# Side-chain replacements in a minibinder against a Halioglobus DUF2147 protein

The binder covers a patch of strands and loops on a DUF2147 domain-containing protein from Halioglobus, where arginines lie beside tryptophan, isoleucine and phenylalanine.

Target: MNIRFLLLVAVLLAAPATYAKDITGIWKYNDAAVWIVIDGEKGTGVVARNDEHPDRVGKDVLKDLVPVNAEEGVWKAQILADGRDRYRDADITLVGLGQMNIKAKWGIFFRNFEWLRYKEVPDASQE

Starting binder: SKKEELKEKAKKLAEKLKKILKRLKNKYGNAQLKEMGIEDVDGMLEALENVPKRLEEEEIEEEELEEDIEDMQEVLQQAKKLQ

This is the structural model for those sequences.
């Protein structure tokens, strides 16, 4: 009796984690052949593939990632621009389940960078 | 000095770009400019208004000045195409 009750309570407490928006995963930059892997628990993002600059694979490009409002898909992080060595503050908004906008100050103006969620990093030889 | 030359260049670029963006805003309006690739002309104008104050900060570095100049030059080229 008690064991069956505990299993029922555990199932209810483990209700599907239908977090509306989860930043962990693989993201491709909309405008280039660049994929990054974001780990929402560690607060990091690492280049997984960059076709124009393959030497940048493994480079940290996103750090100090923290939720501002995870249910609304709003995060903050530090990002490292391609070819630069200075991190910049970024505001991140998740749109639906498959799109991410990163807004960062670039010089004196703000810029928006759109990213698309991928299930895996594609193999270049397979296309 | 190189830093002071960069500051003067940034001031001139900011004034030139501000004039062009004001004309574009008067000609097209914010909504049409957004469709044409200028997402936030009012935000850009506000940033340009603050350039002189930003340049008087003793701690601004040459690399930051060069980034500011590149940013303004990119927008200037975009804005000139729309004139």
């Amino acid at each position: 009796m008690n064991i069956r009750f505990l299993l029922l309570v555990a199932v209810l407490l483990a209700a599907p984690a239908t977090y509306a928006k989860d930043i962990t995963g693989i993201w491709k930059y909309n405008d280039a052949a660049v994929w990054i892997v974001i780990d929402g628990e560690k607060g990091t993002g690492v280049v997984a593939r960059n076709d124009e600059h393959p030497d940048r694979v493994g480079k940290d490009v996103l750090k100090d990632l923290v939720p501002v409002n995870a249910e609304e898909g709003v995060w903050k992080a530090q990002i490292l621009a391609d070819g630069r060595d200075r991190y910049r503050d970024a505001d991140i908004t998740l749109v639906g389940l498959g799109q991410m906008n990163i807004k960062a100050k670039w010089g004196i103006f703000f810029r928006n960078f759109e990213w698309l969620r991928y299930k895996e990093v594609p193999d270049a030889s397979q296309e | 000095s190189k830093k002071e030359e960069l500051k003067e260049k940034a001031k001139k670029l900011a004034e030139k770009l501000k004039k062009i963006l004001k004309r574009l805003k008067n000609k097209y309006g914010n909504a049409q400019l957004k469709e044409m690739g200028i997402e936030d002309v009012d935000g850009m104008l506000e940033a340009l208004e603050n350039v002189p104050k930003r340049l008087e900060e003793e701690e601004i570095e040459e690399e930051e000045l060069e980034e500011d100049i590149e940013d303004m030059q990119e927008v200037l080229q975009q804005a000139k195409k729309l004139q």

No binder here has been made or assayed; all structures and binding effects are computed. Replacements are in the 83-residue binder, so residues numbered 84 and above are the target's. Each trial is compared with the baseline, the best design so far.

## Helix 4 and the arginine patch

Trial 1 is M44→L + E67→R. M44 in helix 3 lies against F109, and E67 in helix 4 forms salt bridges with R84, R86 and R88. The variant's complex is predicted to form less readily. No reliable binding mode emerges, plausibly because R67 brings positive charge to an already positive patch.

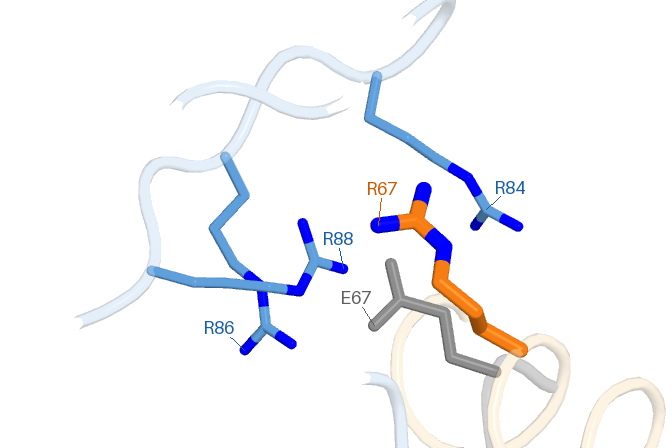
E67→R overlaid on the baseline pose near target R84, R86 and R88, with the old side chain gray, the new orange and target residues blue. The close-ups each come from a single predicted structure, whose polar contacts are dashed; the description keeps to bonds found in a majority of the models.

Trial 2, E67→P + D71→Y, changes the same glutamate and a helix 4 aspartate that pairs with R111 and hydrogen-bonds to the backbone of I108 and F109. The variant loses on predicted affinity. Its placement is uncertain; proline may distort the helix, and tyrosine lacks aspartate's charge.

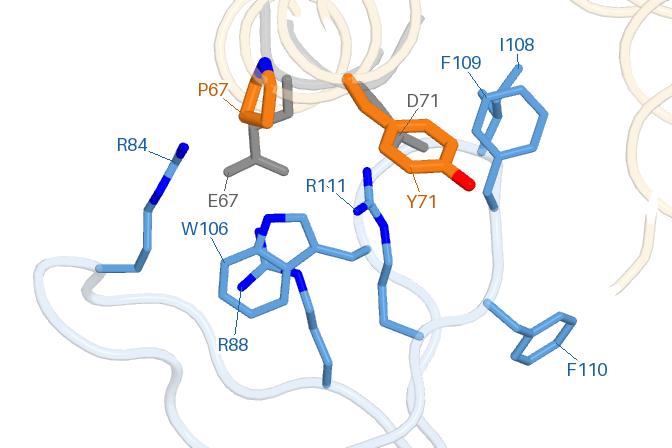
E67→P + D71→Y overlaid on the baseline pose near target R84, R88, I108, F109 and R111.

Trial 3 is E39→R + D68→H. Loop residue E39 hydrogen-bonds to N112, and D68 in helix 4 rests against I108. The pair makes for a worse binder in the model. No dependable pose results; the added bulk or the loss of negative charge could be responsible.

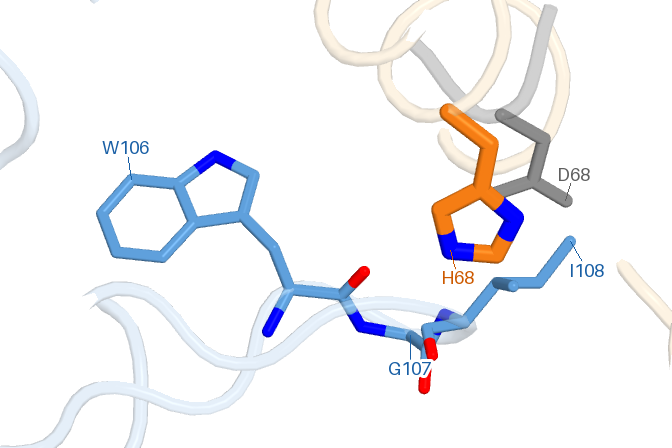
D68→H beside target W106, G107 and I108.

Trial 4, E64→Q + E67→Y, replaces helix 4 glutamates that both pair with R86, E67 also reaching R84 and R88. The predicted advantage goes to the variant, which becomes the baseline. Q64 hydrogen-bonds to R88 and the W106 backbone, Y67 lies against R84, and binder R54 meets I108. Aromatic rings pack well on arginine, and these contacts together may outweigh the lost salt bridges.

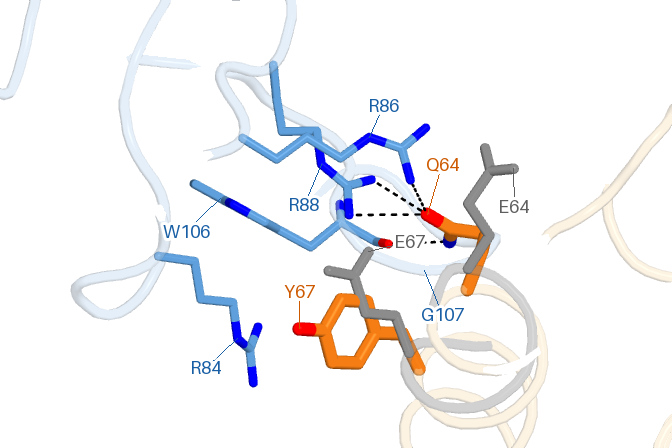
E64→Q + E67→Y with target R84, R86, R88 and W106.

Trial 5 is A10→K + Q78→E, in helices 1 and 4, where neither original residue steadily touches the target. Predicted binding is stronger, and both replacements are kept. E78 pairs with R111, a plausible source of the gain, while K10 only grazes I108. The pose also shifts: Y67 now lies against R86 with a backbone hydrogen bond, while the binder's A47 leaves F109, R54 leaves I108 and Q64 leaves R88.

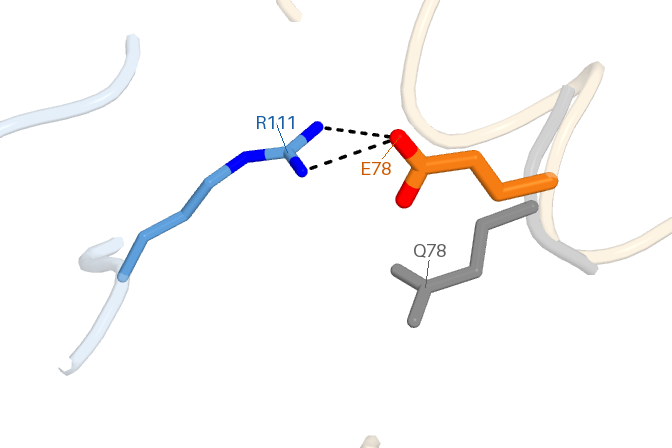
Q78→E near target R111, with the earlier binder overlaid on the new pose.

Trial 6, Y67→W + E74→Q, changes that tyrosine and a helix 4 glutamate that bridges R84 and R111 and lies against W106. The pair is predicted to be detrimental to binding. W67 still meets R86 but without the hydrogen bond, and Q74 merely brushes the target's D82, W106 and R111. Binder E70 switches from R86 to R84. Neutralizing position 74 probably contributes to the loss.

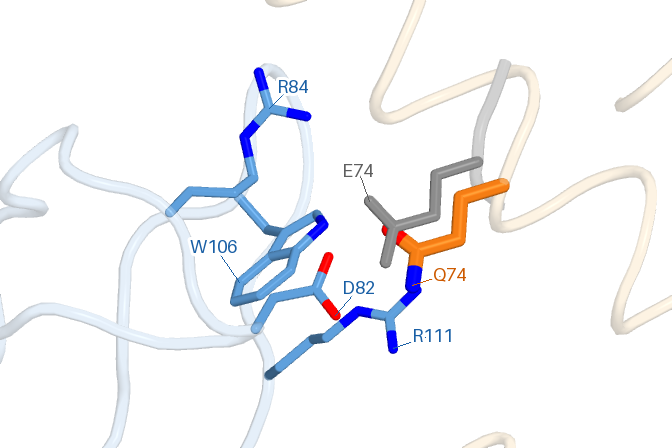
E74→Q among target D82, R84, W106 and R111.

## Helix 3, the loop and the adjoining helix 4 face

Trial 7 is L48→Y + E74→W. L48 in helix 3 contacts I108 and F109, while E74 holds R84 and R111. The complex is expected to form far less readily. No credible pose is found; the large rings may crowd the interface, and tryptophan cannot form salt bridges.

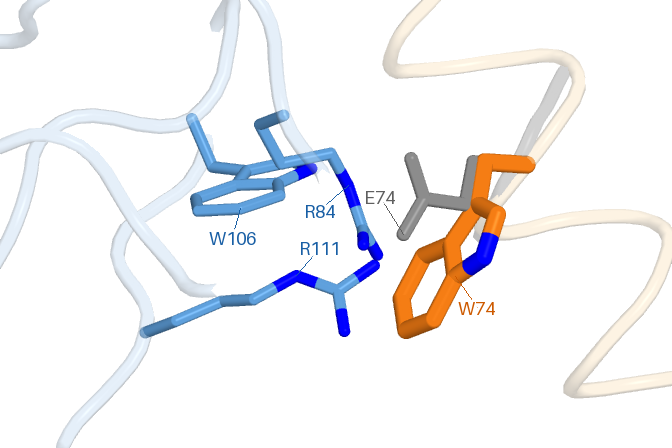
E74→W overlaid on the baseline pose near target R84, W106 and R111.

Trial 8, E39→L + D68→S, replaces the binder's contacts with N112 and G107, respectively. The variant loses heavily on predicted affinity. Its position is unresolved, but leucine's side chain cannot hydrogen-bond to N112, and both replacements remove negative charge facing a basic surface.

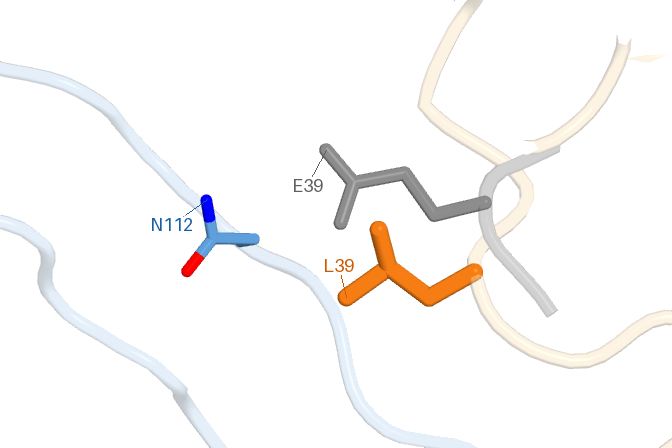
E39→L beside target N112.

Trial 9 is A47→F + E78→S. A47 in helix 3 lightly touches I108, and E78 pairs with R111. The computed result is a much worse binder, with no settled pose. Phenylalanine may not fit, and serine gives up the charge pairing.

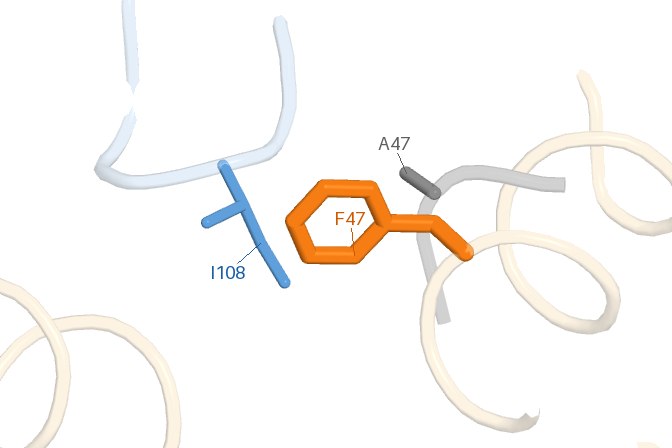
A47→F beside target I108.

Trial 10, A47→G + Y67→P, changes the same alanine and the tyrosine lying on R86. The baseline has a large predicted advantage. The variant finds no reliable placement, perhaps because glycine and proline both tend to destabilize helices.

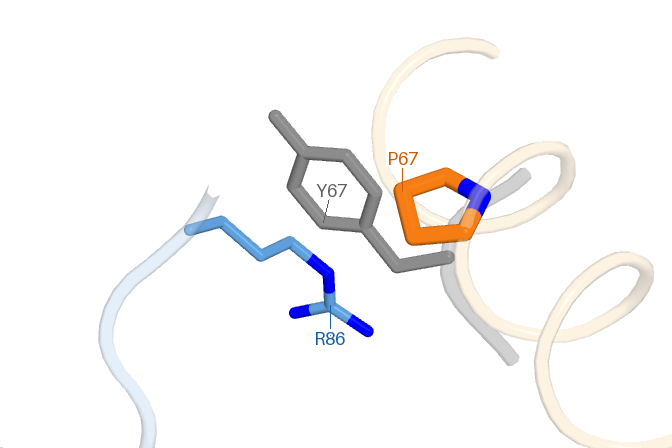
Y67→P beside target R86.

Trial 11 is E39→R + D71→E. E39 contacts N112; D71 now bridges R86 and R88, lies against W106 and G107, and hydrogen-bonds to the G107 backbone. Predicted binding is far weaker. R39 pairs with target D31 instead. E71 keeps R88 and hydrogen-bonds to W106, but loses R86 and the backbone bond, while binder E74 lets go of W106 and R111. The longer acid may push this network out of register.

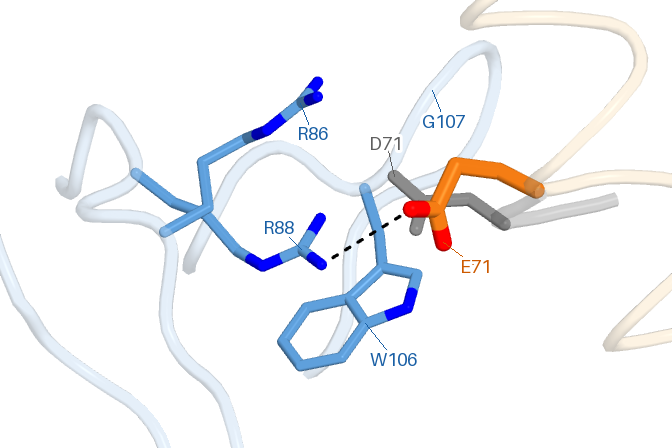
D71→E with target R86, R88, W106 and G107.

Trial 12, L48→Q + E78→D, alters the leucine against I108 and F109 and the glutamate paired with R111. The pair is predicted to be strongly detrimental, and no pose is dependable. Glutamine's amide may suit the nonpolar patch poorly, and aspartate may fall short of R111.

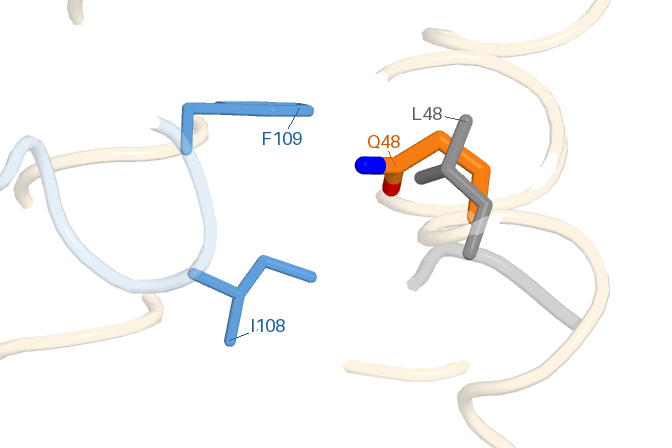
L48→Q beside target I108 and F109.

Trial 13 is M36→R + L48→T. M36 in helix 2 has no consistent target contact, while L48 meets I108 and F109. The complex is predicted to form far more readily, and this variant becomes the baseline. R36 also has no consistent contact. T48 keeps F109, binder A47 settles against I108 and F109, and binder V51 reaches I108. The smaller threonine may let helix 3 sit closer, although its effect cannot be separated from that of R36.

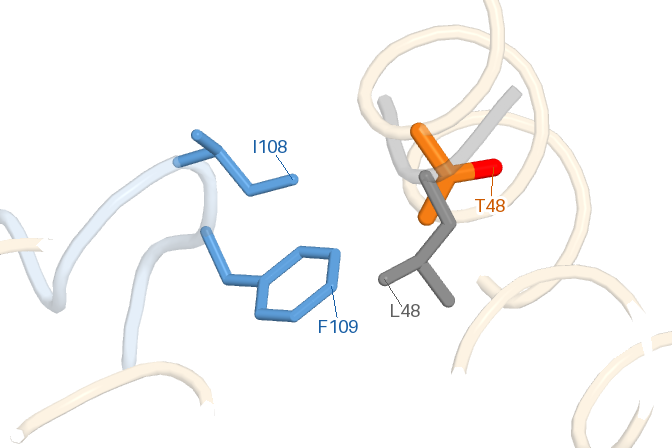
L48→T beside target I108 and F109.

## Around the target's W106–F109 segment

Trial 14 is A47→K + E74→L. A47 sits against I108 and F109; E74 bridges R84 and R111 and hydrogen-bonds to W106. The variant loses by a wide margin on predicted affinity. No trustworthy pose remains, possibly because lysine crowds a snug nonpolar contact while leucine abandons the polar ones.

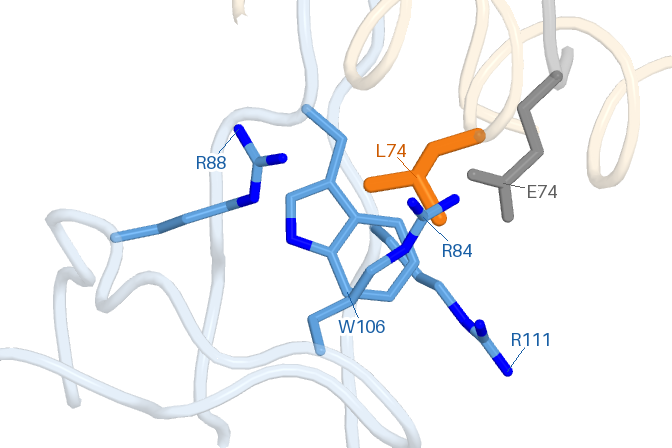
E74→L among target R84, R88, W106 and R111.

Trial 15, D68→A + V75→I, changes helix 4 residues resting on G107 and F109, respectively. This makes for a much worse binder in the model. A68 scarcely reaches G107, while I75 keeps F109 and adds W106. These modest contact changes do not explain so large a loss.

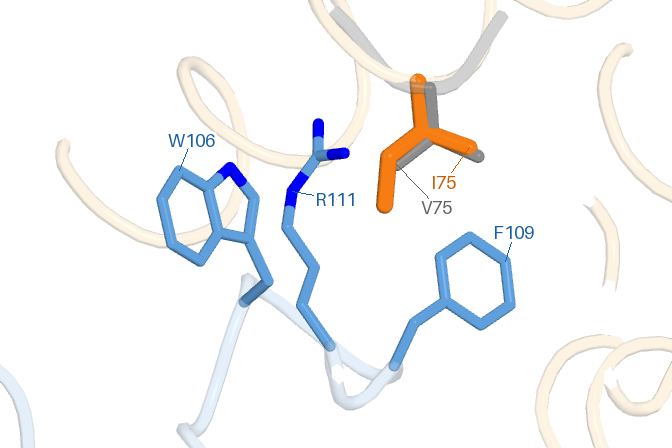
V75→I with target W106, F109 and R111.

Trial 16 is D71→E + M72→F. D71 links R86, R88 and the G107 backbone, and its neighbour M72 lies against I108. The predicted advantage lies firmly with the baseline. The variant's placement is uncertain; both side chains grow where space may be limited.

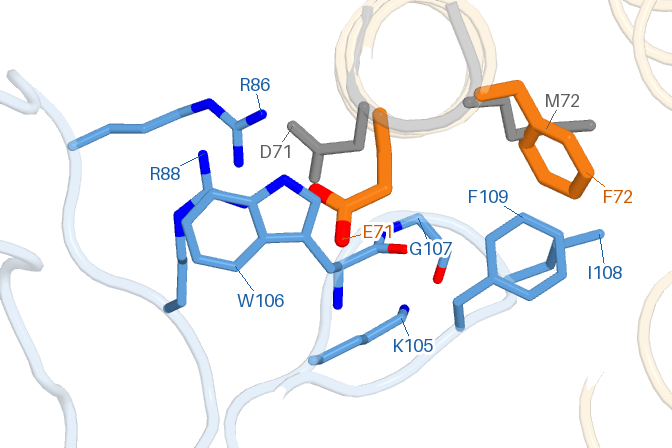
D71→E + M72→F overlaid on the baseline pose near target R86, R88, G107 and I108.

Trial 17, E39→D + T48→R, replaces the binder's hydrogen-bond partner for N112 and a contact with F109. Computed binding is much weaker, without a convincing pose. Aspartate may be too short for N112, and arginine too long and charged for position 48.

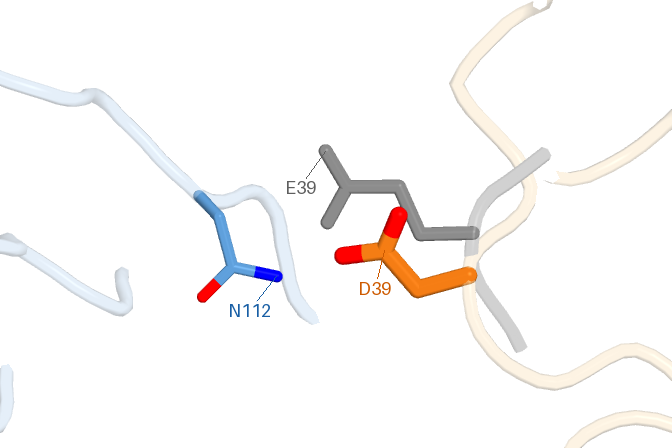
E39→D overlaid on the baseline pose near target N112.

Trial 18, M44→S + M72→Q, replaces methionines that contact F109 and I108, respectively. The pair is predicted to be highly detrimental. No reliable binding mode appears, probably because polar side chains cover these hydrophobic residues poorly.

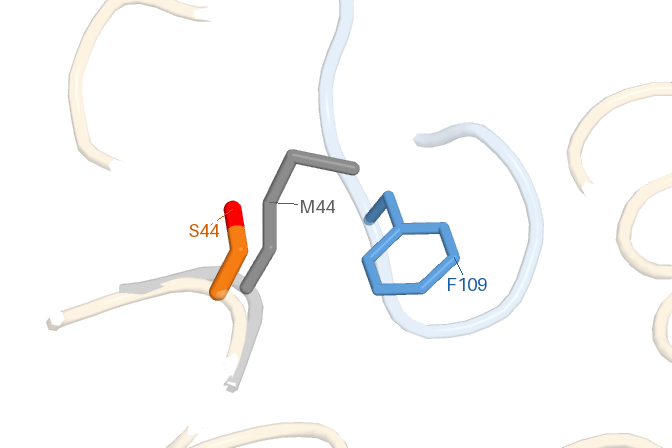
M44→S overlaid on the baseline pose near target F109.

Trial 19, D71→A + E74→M, replaces acids that between them engage R84, R86, R88 and R111. The complex is expected to form far less readily. The pose shifts, with A71 against W106 and F109 and M74 against W106. Binder E63 picks up R86 and Y67 meets R88 and W106, but binder L17 and T48 leave F109 and E39 loses its bond to N112. The new contacts apparently cannot replace the charged network.

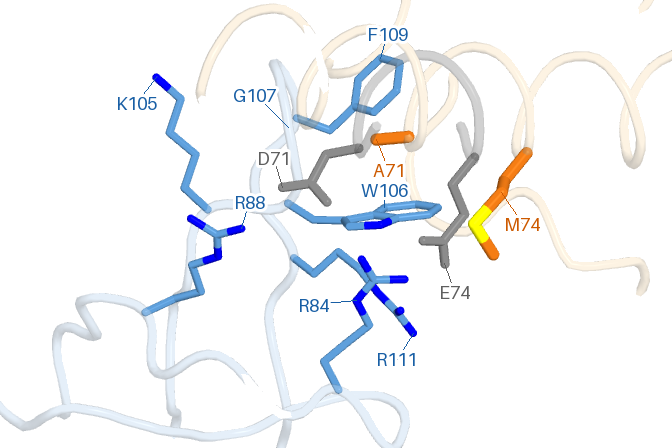
D71→A + E74→M with target R84, R88, W106, F109 and R111.

## The complex and the target's preferences

The best design comes from trial 13 and carries A10→K + M36→R + L48→T + E64→Q + E67→Y + Q78→E. It is predicted to bind far better than the starting binder, with a confidently modelled interface.

Final binder: SKKEELKEKKKKLAEKLKKILKRLKNKYGNAQLKERGIEDVDGMLEATENVPKRLEEEEIEEEQLEYDIEDMQEVLQEAKKLQ

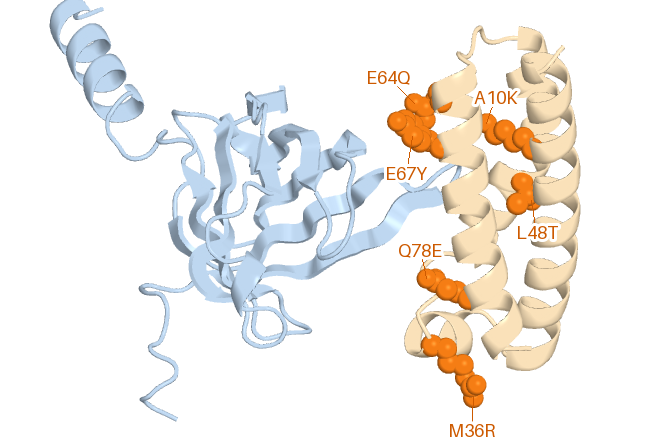
The whole final complex, with the target pale blue, the binder pale orange and side chains that differ from the start as orange spheres.

Because replacements come in pairs, preferences at single positions are inferences. The predictions favor acids along binder helix 4 facing the target's arginines: E70 at R86, the short D71 at R86, R88 and the G107 backbone, E74 at R84, R111 and W106, and E78 at R111. Position 67 differs, with tyrosine against R86 serving in the best design. Binder D68 rests on G107, and E39 hydrogen-bonds to N112.

Around the target's I108 and F109, the predictions favor close, largely nonpolar packing from binder L17, M44, V51, M72 and V75, with small side chains at A47 and T48. They disfavor removing or resizing the acids at 39, 71, 74 and 78, placing bulky or long polar side chains at 47 and 48, making the methionines at 44 and 72 polar, and putting proline in helix 4.